User: How can a small helical binder grip a surface that mixes positive charges with exposed aromatic rings? The target is the ribonuclease P protein component from the PVC group.

Target sequence: MSTRLPGAKYRSVFDSGRVLKGRLMSAWVVRKPDAGRQAGVVVSKKSFHDAVDRNRAKRIMREAFRLSVDQVPGDSDWVLVGRSSLRGKKVADVAAELRWMCGRC

Starting binder: QLTKKEVRKVMKAAVAEIRELLENAKKDERAKVAEQFIRPLVEKYASKISASSMRAMAGILFEASEDPDVQAAVLEKFEEKLEAENQ

The two are predicted to dock like this:
């Protein structure tokens, strides 16, 4: 089971979705019948200057999403945008925020 | 409030301009160039178009940018104006 959002599906998340603001990340999320519990992750050089930090942030967000799939609505697709406050945080911290977001989408 | 036709015209011009700016910018400066372009665009139109048009604008510029660092900057800038809608 793949939790990575294909590039072709990003547009539908933006067009039909809504924005949820968290402390560690923002989420663009859409609820629609053909969505499949998939997430794209986005980080910027502005928030994460070093490539190591950007890759770690992406890995943590993807892992948190994968570990949280039982709480993610089956008809949802997501784009997660990492904030600089994510630096130094753990998968568990991101998963907790994701659980909060899942209850609000 | 802008009409659908006016929004489409704005978006066509915006896509053309950001693509030209990014083509002419150094790779490590593209995120800054994109932010400098997007900020006044969002500021000018935020009160003149619907939230759904703002989301569509973000998606269109995201796709047109193609560079991951620019794509992140696009989303972050539009999120600043859309956050009030999630309260």
């Amino acid at each position: 089971m793949s939790t990575r959002l294909p590039g072709a599906k990003y547009r539908s998340v933006f067009d039909s979705g809504r924005v949820l603001k968290g402390r560690l990340m923002s989420a663009w999320v859409v609820r629609k019948p053909d969505a499949g519990r998939q997430a794209g992750v986005v980080v910027s050089k502005k928030s994460f200057h070093d490539a190591v930090d950007r890759n770690r942030a992406k890995r943590i967000m993807r892992e948190a999403f994968r570990l949280s799939v039982d709480q993610v609505p089956g008809d949802s697709d997501w784009v997660l945008v990492g904030r600089s406050s994510l630096r130094g945080k753990k998968v568990a911290d991101v998963a907790a925020e994701l659980r909060w977001m899942c209850g609000r989408c | 409030q802008l009409t659908k036709k006016e929004v489409r015209k704005v978006m066509k011009a915006a896509v053309a301009e950001i693509r030209e700016l990014l083509e002419n910018a150094k790779k490590d400066e593209r995120a800054k160039v994109a932010e400098q372009f997007i900020r006044p665009l969002v500021e000018k139109y935020a009160s003149k178009i619907s939230a759904s048009s703002m989301r569509a604008m973000a998606g269109i510029l995201f796709e047109a940018s193609e560079d991951p660092d620019v794509q992140a900057a696009v989303l972050e800038k539009f999120e600043e104006k859309l956050e009030a809608e999630n309260q």

Expert: It has to cover greasy patches without stranding charges away from water. All structures and binding effects here are computed, not measured. Each design makes swaps in the parent, the best binder so far.

User: What does Arg55→Lys/Phe62→Trp do in helix 3?

Expert: Predicted binding is greatly reduced. In the parent, Arg55 hydrogen-bonds to the target's Gly17 backbone, and Phe62 lies against target Tyr10 and Phe14. The variant cannot be placed reliably, so the cause is unclear.

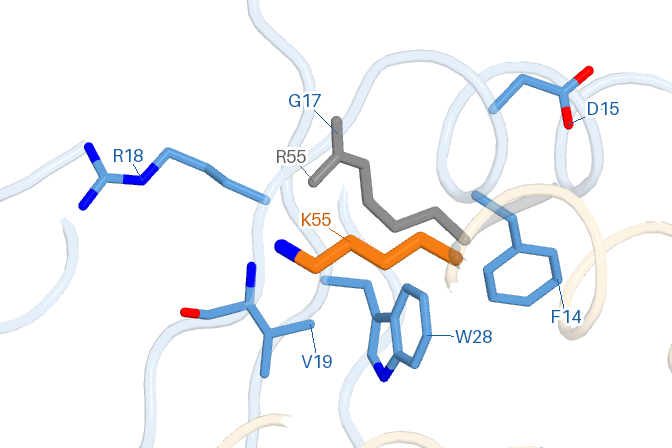
Arg55→Lys overlaid on the parent's pose near target Gly17 and Trp28, with the old side chain gray, the new orange and the target blue. Here and below, any dashes link polar atoms that lie close in one sampled model; a bond that most other predictions lack is treated as absent in the text.

User: And Gly59→Pro/Leu82→Ile, in helices 3 and 4?

Expert: This is expected to be a much weaker binder, with no dependable pose. Proline may distort helix 3, or isoleucine may fit poorly where leucine meets target Val19 and Trp28.

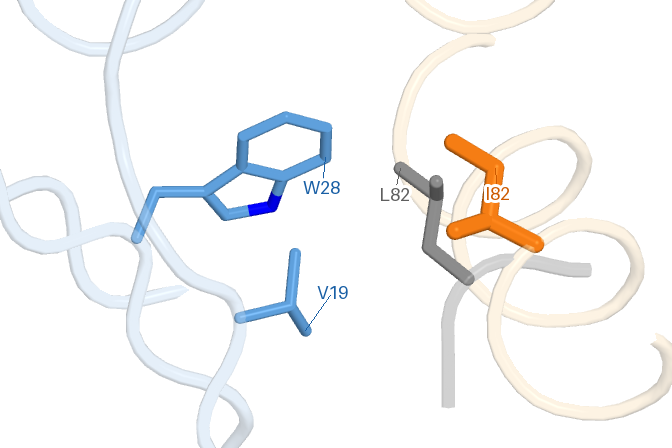
Leu82→Ile beside target Val19 and Trp28.

User: What about Arg55→Lys/Ile60→Val, both in helix 3?

Expert: Predicted binding is improved, making this the parent. Lysine keeps arginine's contacts with the target's Gly17 backbone and Trp28, while valine, like isoleucine, only grazes target Arg11. Binder Ala58 loses touch with Trp28, and nothing in the contacts explains the gain.

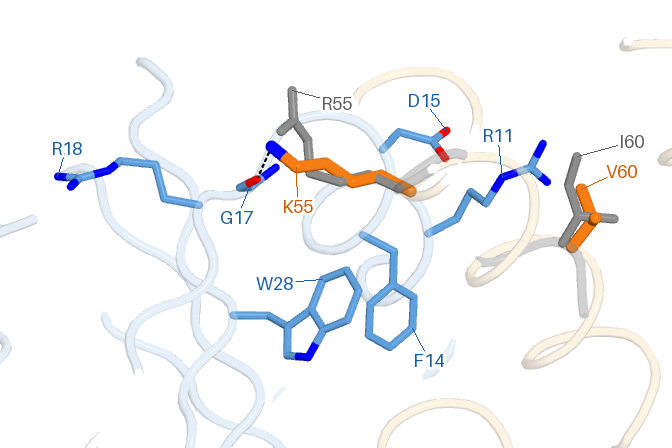
Arg55→Lys/Ile60→Val near target Arg11, Gly17 and Trp28.

User: How does Glu63→Trp/Leu75→Trp fare, in helices 3 and 4?

Expert: It is predicted to weaken binding sharply, leaving the pose uncertain. Tryptophan cannot reproduce Glu63's salt bridge to target Arg11, and it may crowd the patch Leu75 covers: target Phe14, Trp28, Val42 and Val81.

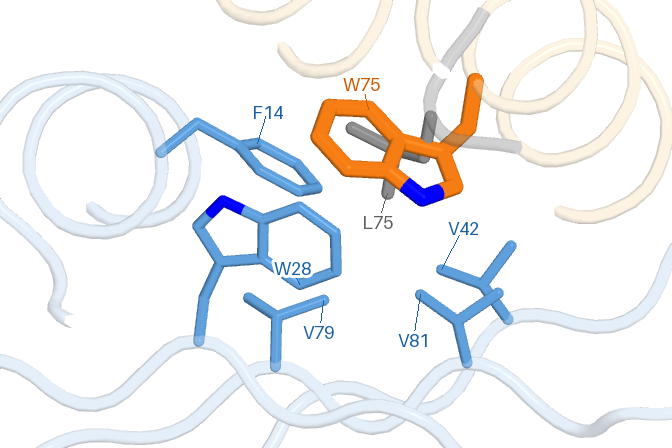
Leu75→Trp among target Phe14, Trp28, Val42 and Val81.

User: What comes of Glu79→Met in helix 4?

Expert: A stronger binder is expected, and it becomes the parent. Glutamate hydrogen-bonded to target Ser26 and touched Trp28; methionine nestles against Ser26, Ala27, Trp28 and Val81. A flexible, uncharged chain probably suits this largely nonpolar spot. Binder Ala58 regains Trp28, and binder Glu83 now bonds with target Ser26 and Arg83.

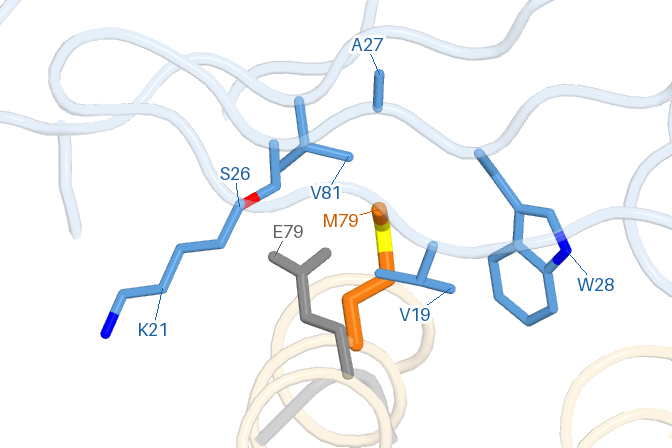
Glu79→Met against target Ser26, Trp28 and Val81.

User: And Glu83→Leu, one turn along?

Expert: Predicted binding is steeply reduced. Leucine still touches target Val19 and Lys21 and adds Leu20, but forfeits the Ser26 hydrogen bond and Arg83 salt bridge. Binder Asn86 also loses its bond to Val19. Nonpolar contact apparently cannot replace these polar links.

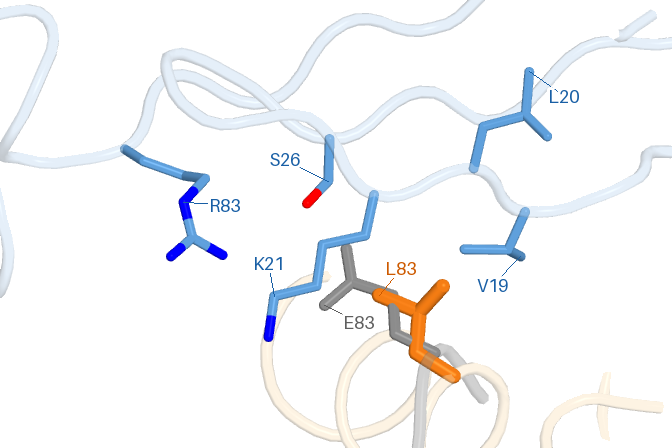
Glu83→Leu near target Lys21, Ser26 and Arg83.

User: What about Ala58→Leu/Gln87→Pro, in helix 3 and the tail?

Expert: Binding is predicted to weaken greatly, and no trustworthy pose emerges. Ala58 sits against target Trp28, perhaps with little room for leucine. Gln87 has no lasting target contact, though proline could disturb the tail.

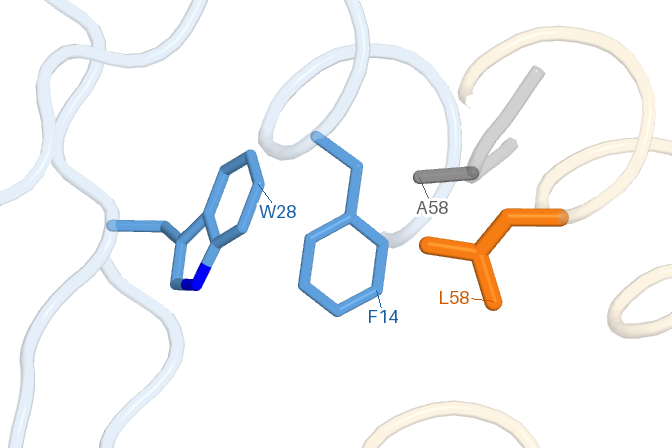
Ala58→Leu beside target Phe14 and Trp28.

User: And Ala58→Phe/Phe62→Arg, within helix 3?

Expert: Expect a far weaker binder, its placement unresolved. Phenylalanine may crowd target Trp28, while arginine puts a charge where a ring met target Tyr10 and Phe14. Either could be responsible.

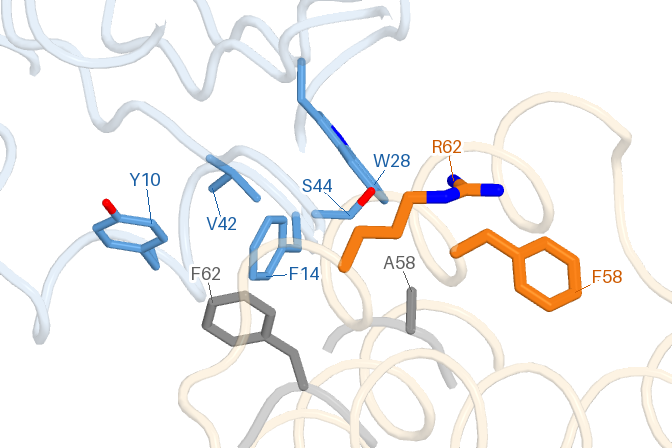
Ala58→Phe/Phe62→Arg superimposed on the parent's pose near target Tyr10, Phe14 and Trp28.

User: What does Asn86→Gln do in the tail?

Expert: Predicted binding is strongly reduced. The longer amide keeps the hydrogen bond to the target's Val19 backbone. Binder Ala58 slips off target Trp28, but that hardly explains so large a drop.

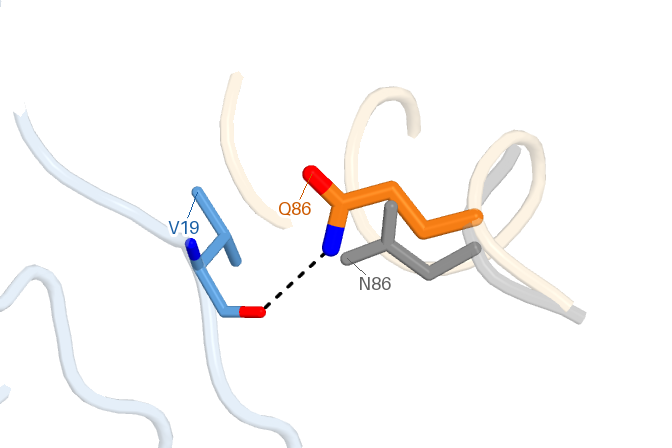
Asn86→Gln beside target Val19.

User: And Glu80→Lys in helix 4?

Expert: This is predicted to weaken binding. Neither side chain holds a target contact, though binder Ala58 again leaves target Trp28. Reversing the charge may make the binder less attractive to this basic surface.

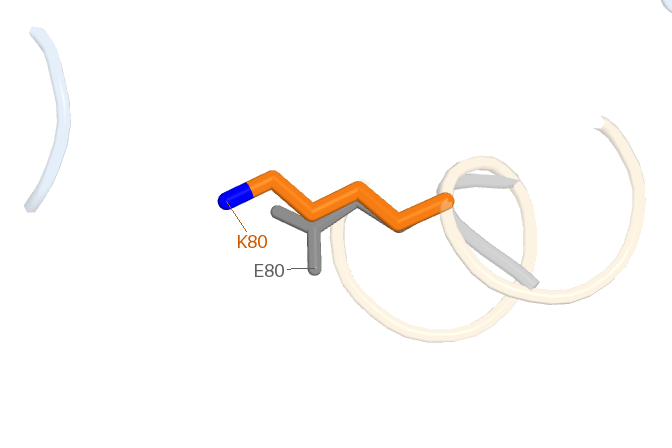
Glu80→Lys, with no target residue close enough to draw.

User: How about Ala56→Asn/Glu76→Thr, in helices 3 and 4?

Expert: A much weaker binder is expected. Asparagine gains a hydrogen bond to target Asp15, which alanine only brushed. Threonine, however, loses glutamate's bonds to target Ser44 and Ser47, probably for lack of reach. That loss may outweigh the gain, though the swaps are not separated.

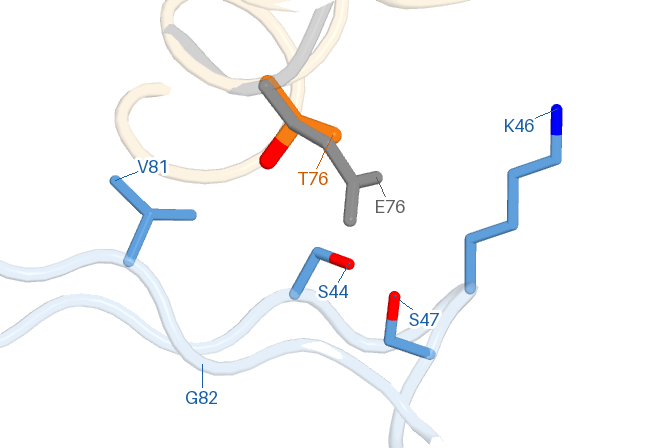
Glu76→Thr near target Ser44 and Ser47.

User: What follows from Asp69→Phe/Leu75→Glu in helix 4?

Expert: Predicted binding is heavily reduced, with no credible pose. Both swaps look mismatched: phenylalanine cannot keep aspartate's salt bridge to target Lys45, and glutamate brings charge to the target's greasy patch around Phe14.

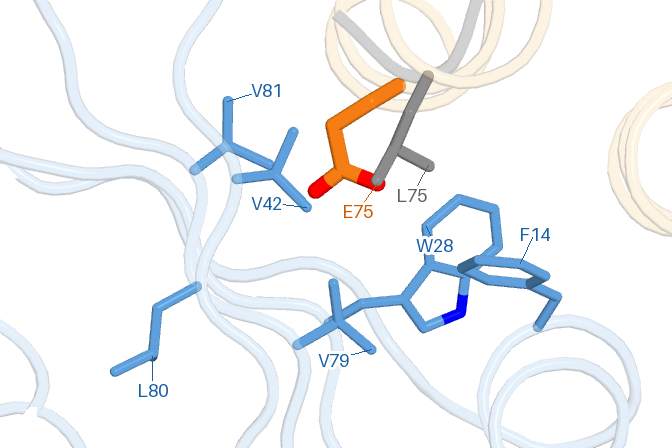
Leu75→Glu overlaid on the parent's pose near target Phe14, Trp28 and Val42.

User: And Glu63→Asp/Leu75→Ile?

Expert: The pair is predicted to weaken binding greatly. The shorter aspartate keeps the salt bridge but no longer lies along target Arg11. Isoleucine retains target Phe14 and Trp28 while losing Val42 and Val81. The binder's Ala58 and Asn86 contacts also disappear, so blame is hard to assign.

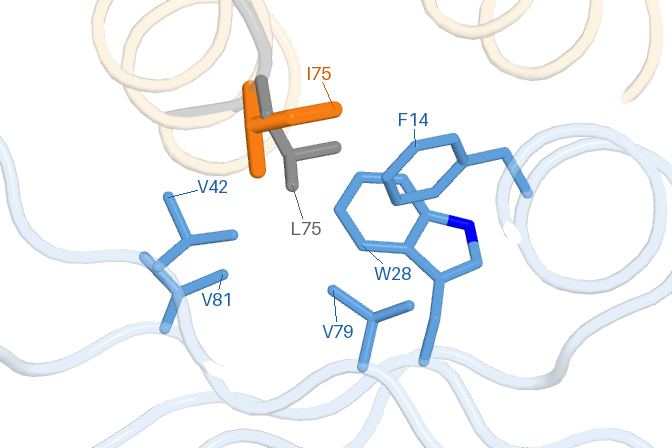
Leu75→Ile near target Phe14, Trp28, Val42 and Val81.

User: What about Asn86→Met in the tail?

Expert: Predicted binding is sharply reduced, and the pose is unreliable. Methionine lacks an amide to bond with the target's Val19 backbone. Since glutamine also fared badly, length may matter as well as polarity.

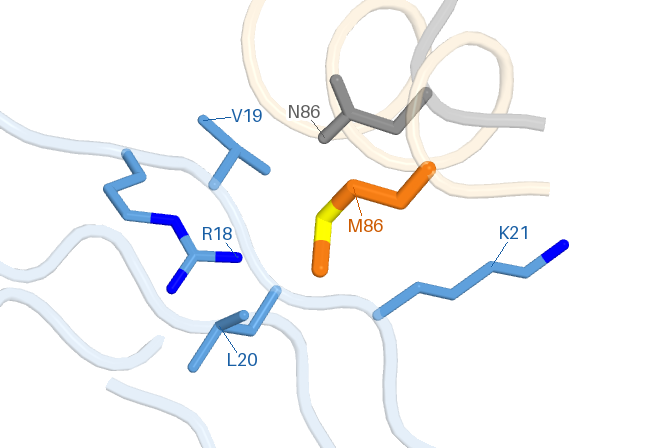
Asn86→Met laid onto the parent's pose near target Val19.

User: And Glu76→Arg/Met79→Arg in helix 4?

Expert: It is expected to be a far weaker binder, without a settled pose. The arginines replace the partner of target Ser44 and Ser47 and the nonpolar cover on target Trp28. Nearby positive charges on the target may also repel them.

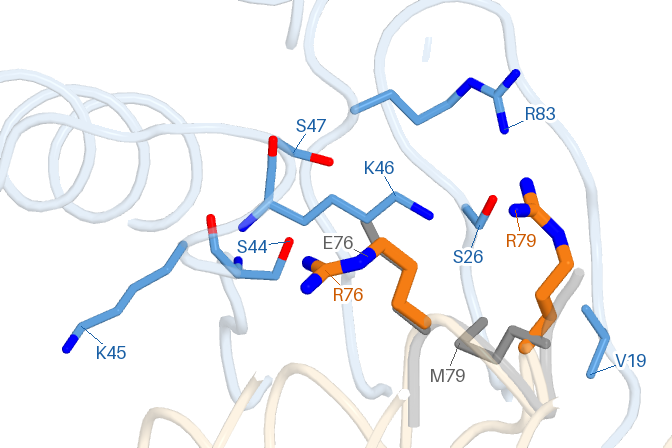
Glu76→Arg/Met79→Arg superimposed on the parent's pose near target Ser26, Ser44, Lys46 and Arg83.

User: What does Gly59→Tyr do in helix 3?

Expert: It is predicted to weaken binding considerably. Glycine scarcely met the target, whereas tyrosine presses against target Tyr10, Arg11 and Phe14. Yet binder Glu63 loses Arg11, salt bridge included, and binder Ala58 loses Trp28. The ring seems to displace useful neighbours.

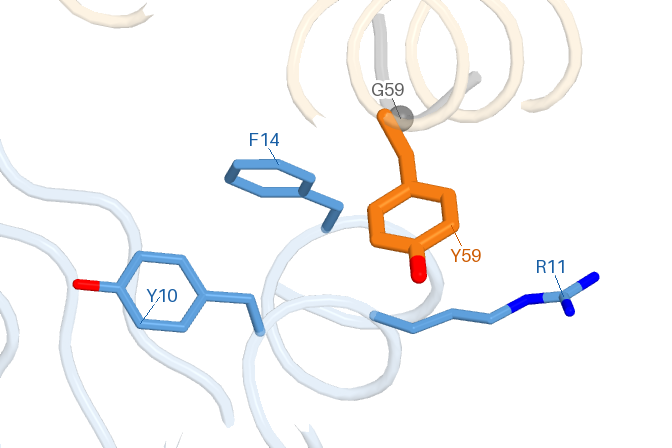
Gly59→Tyr against target Tyr10, Arg11 and Phe14.

User: How does Phe62→Trp/Leu75→Ile fare?

Expert: Predicted binding is improved, and this becomes the parent. Tryptophan keeps target Tyr10 and Phe14, and isoleucine again holds Phe14 and Trp28 but not the valines. Binder Lys55 gains target Asp15, while binder Ala58 and Met79 lose Trp28 and Ala27, respectively. The broader ring may complement isoleucine's shape. Both swaps appeared in weaker designs, so their effects seem to depend on context.

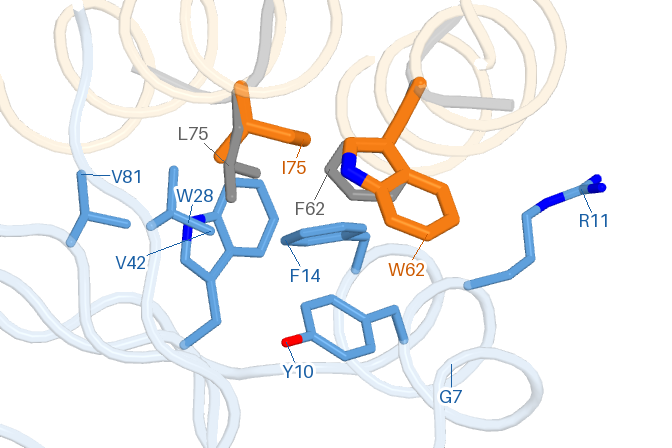
Phe62→Trp/Leu75→Ile near target Tyr10, Phe14 and Trp28.

User: And Val60→Glu/Ile75→Phe, in helices 3 and 4?

Expert: Predicted binding is greatly reduced, with no convincing pose. Phenylalanine may be too bulky against target Phe14 and Trp28. Valine only skims target Arg11, so glutamate might instead upset the binder's own packing.

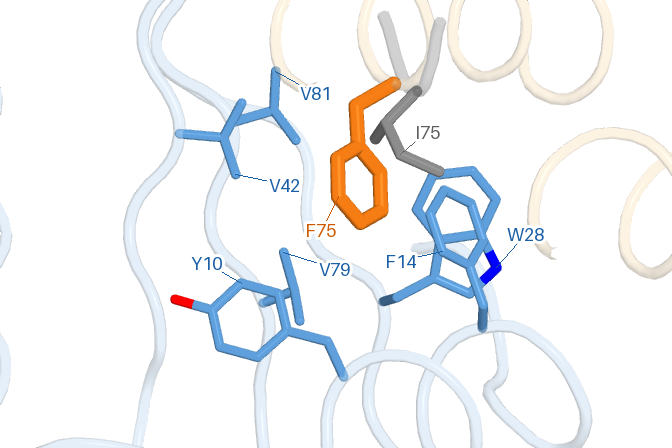
Ile75→Phe among target Phe14, Trp28 and Val42.

User: Which design is best overall?

Expert: The one carrying Arg55→Lys/Ile60→Val/Phe62→Trp/Leu75→Ile/Glu79→Met. It has a confidently modelled interface and is expected to be a much stronger binder than the start.

Final binder: QLTKKEVRKVMKAAVAEIRELLENAKKDERAKVAEQFIRPLVEKYASKISASSMKAMAGVLWEASEDPDVQAAVIEKFMEKLEAENQ

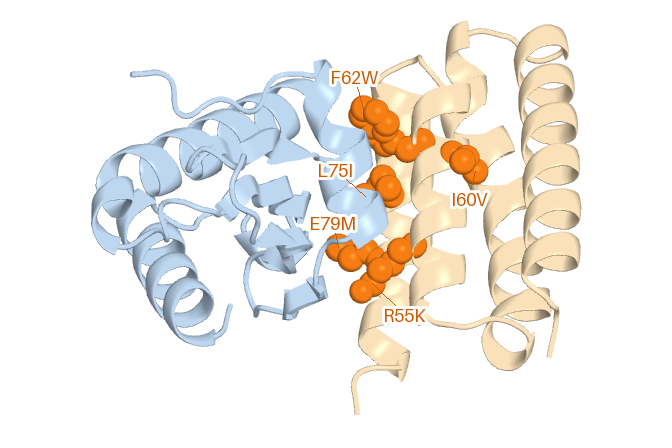
The final complex, with the target pale blue, the binder pale orange and the changed side chains as orange spheres.

User: What does this target want from a binder?

Expert: The predictions favor a closely fitted nonpolar centre: an aromatic at binder position 62 against target Tyr10 and Phe14, an aliphatic chain at 75 against Phe14 and Trp28, and Met79 and Leu82 around Trp28.

At the rim, they favor acids with enough reach. Binder Glu35, Glu63, Asp69 and Glu83 pair with target Lys46, Arg11, Lys45 and Arg83, respectively, and Glu76 bonds to target Ser44 and Ser47. Binder Lys55 and Asn86 hold the target backbone at Gly17 and Val19.

They disfavor bulk at binder positions 58 and 59, rings or charge at 75, longer chains at 86, stripping the rim of its acids, and added positive charge on helix 4. Several of these lessons rest on paired swaps; the single swaps at 59, 79, 80, 83 and 86 give the clearest evidence.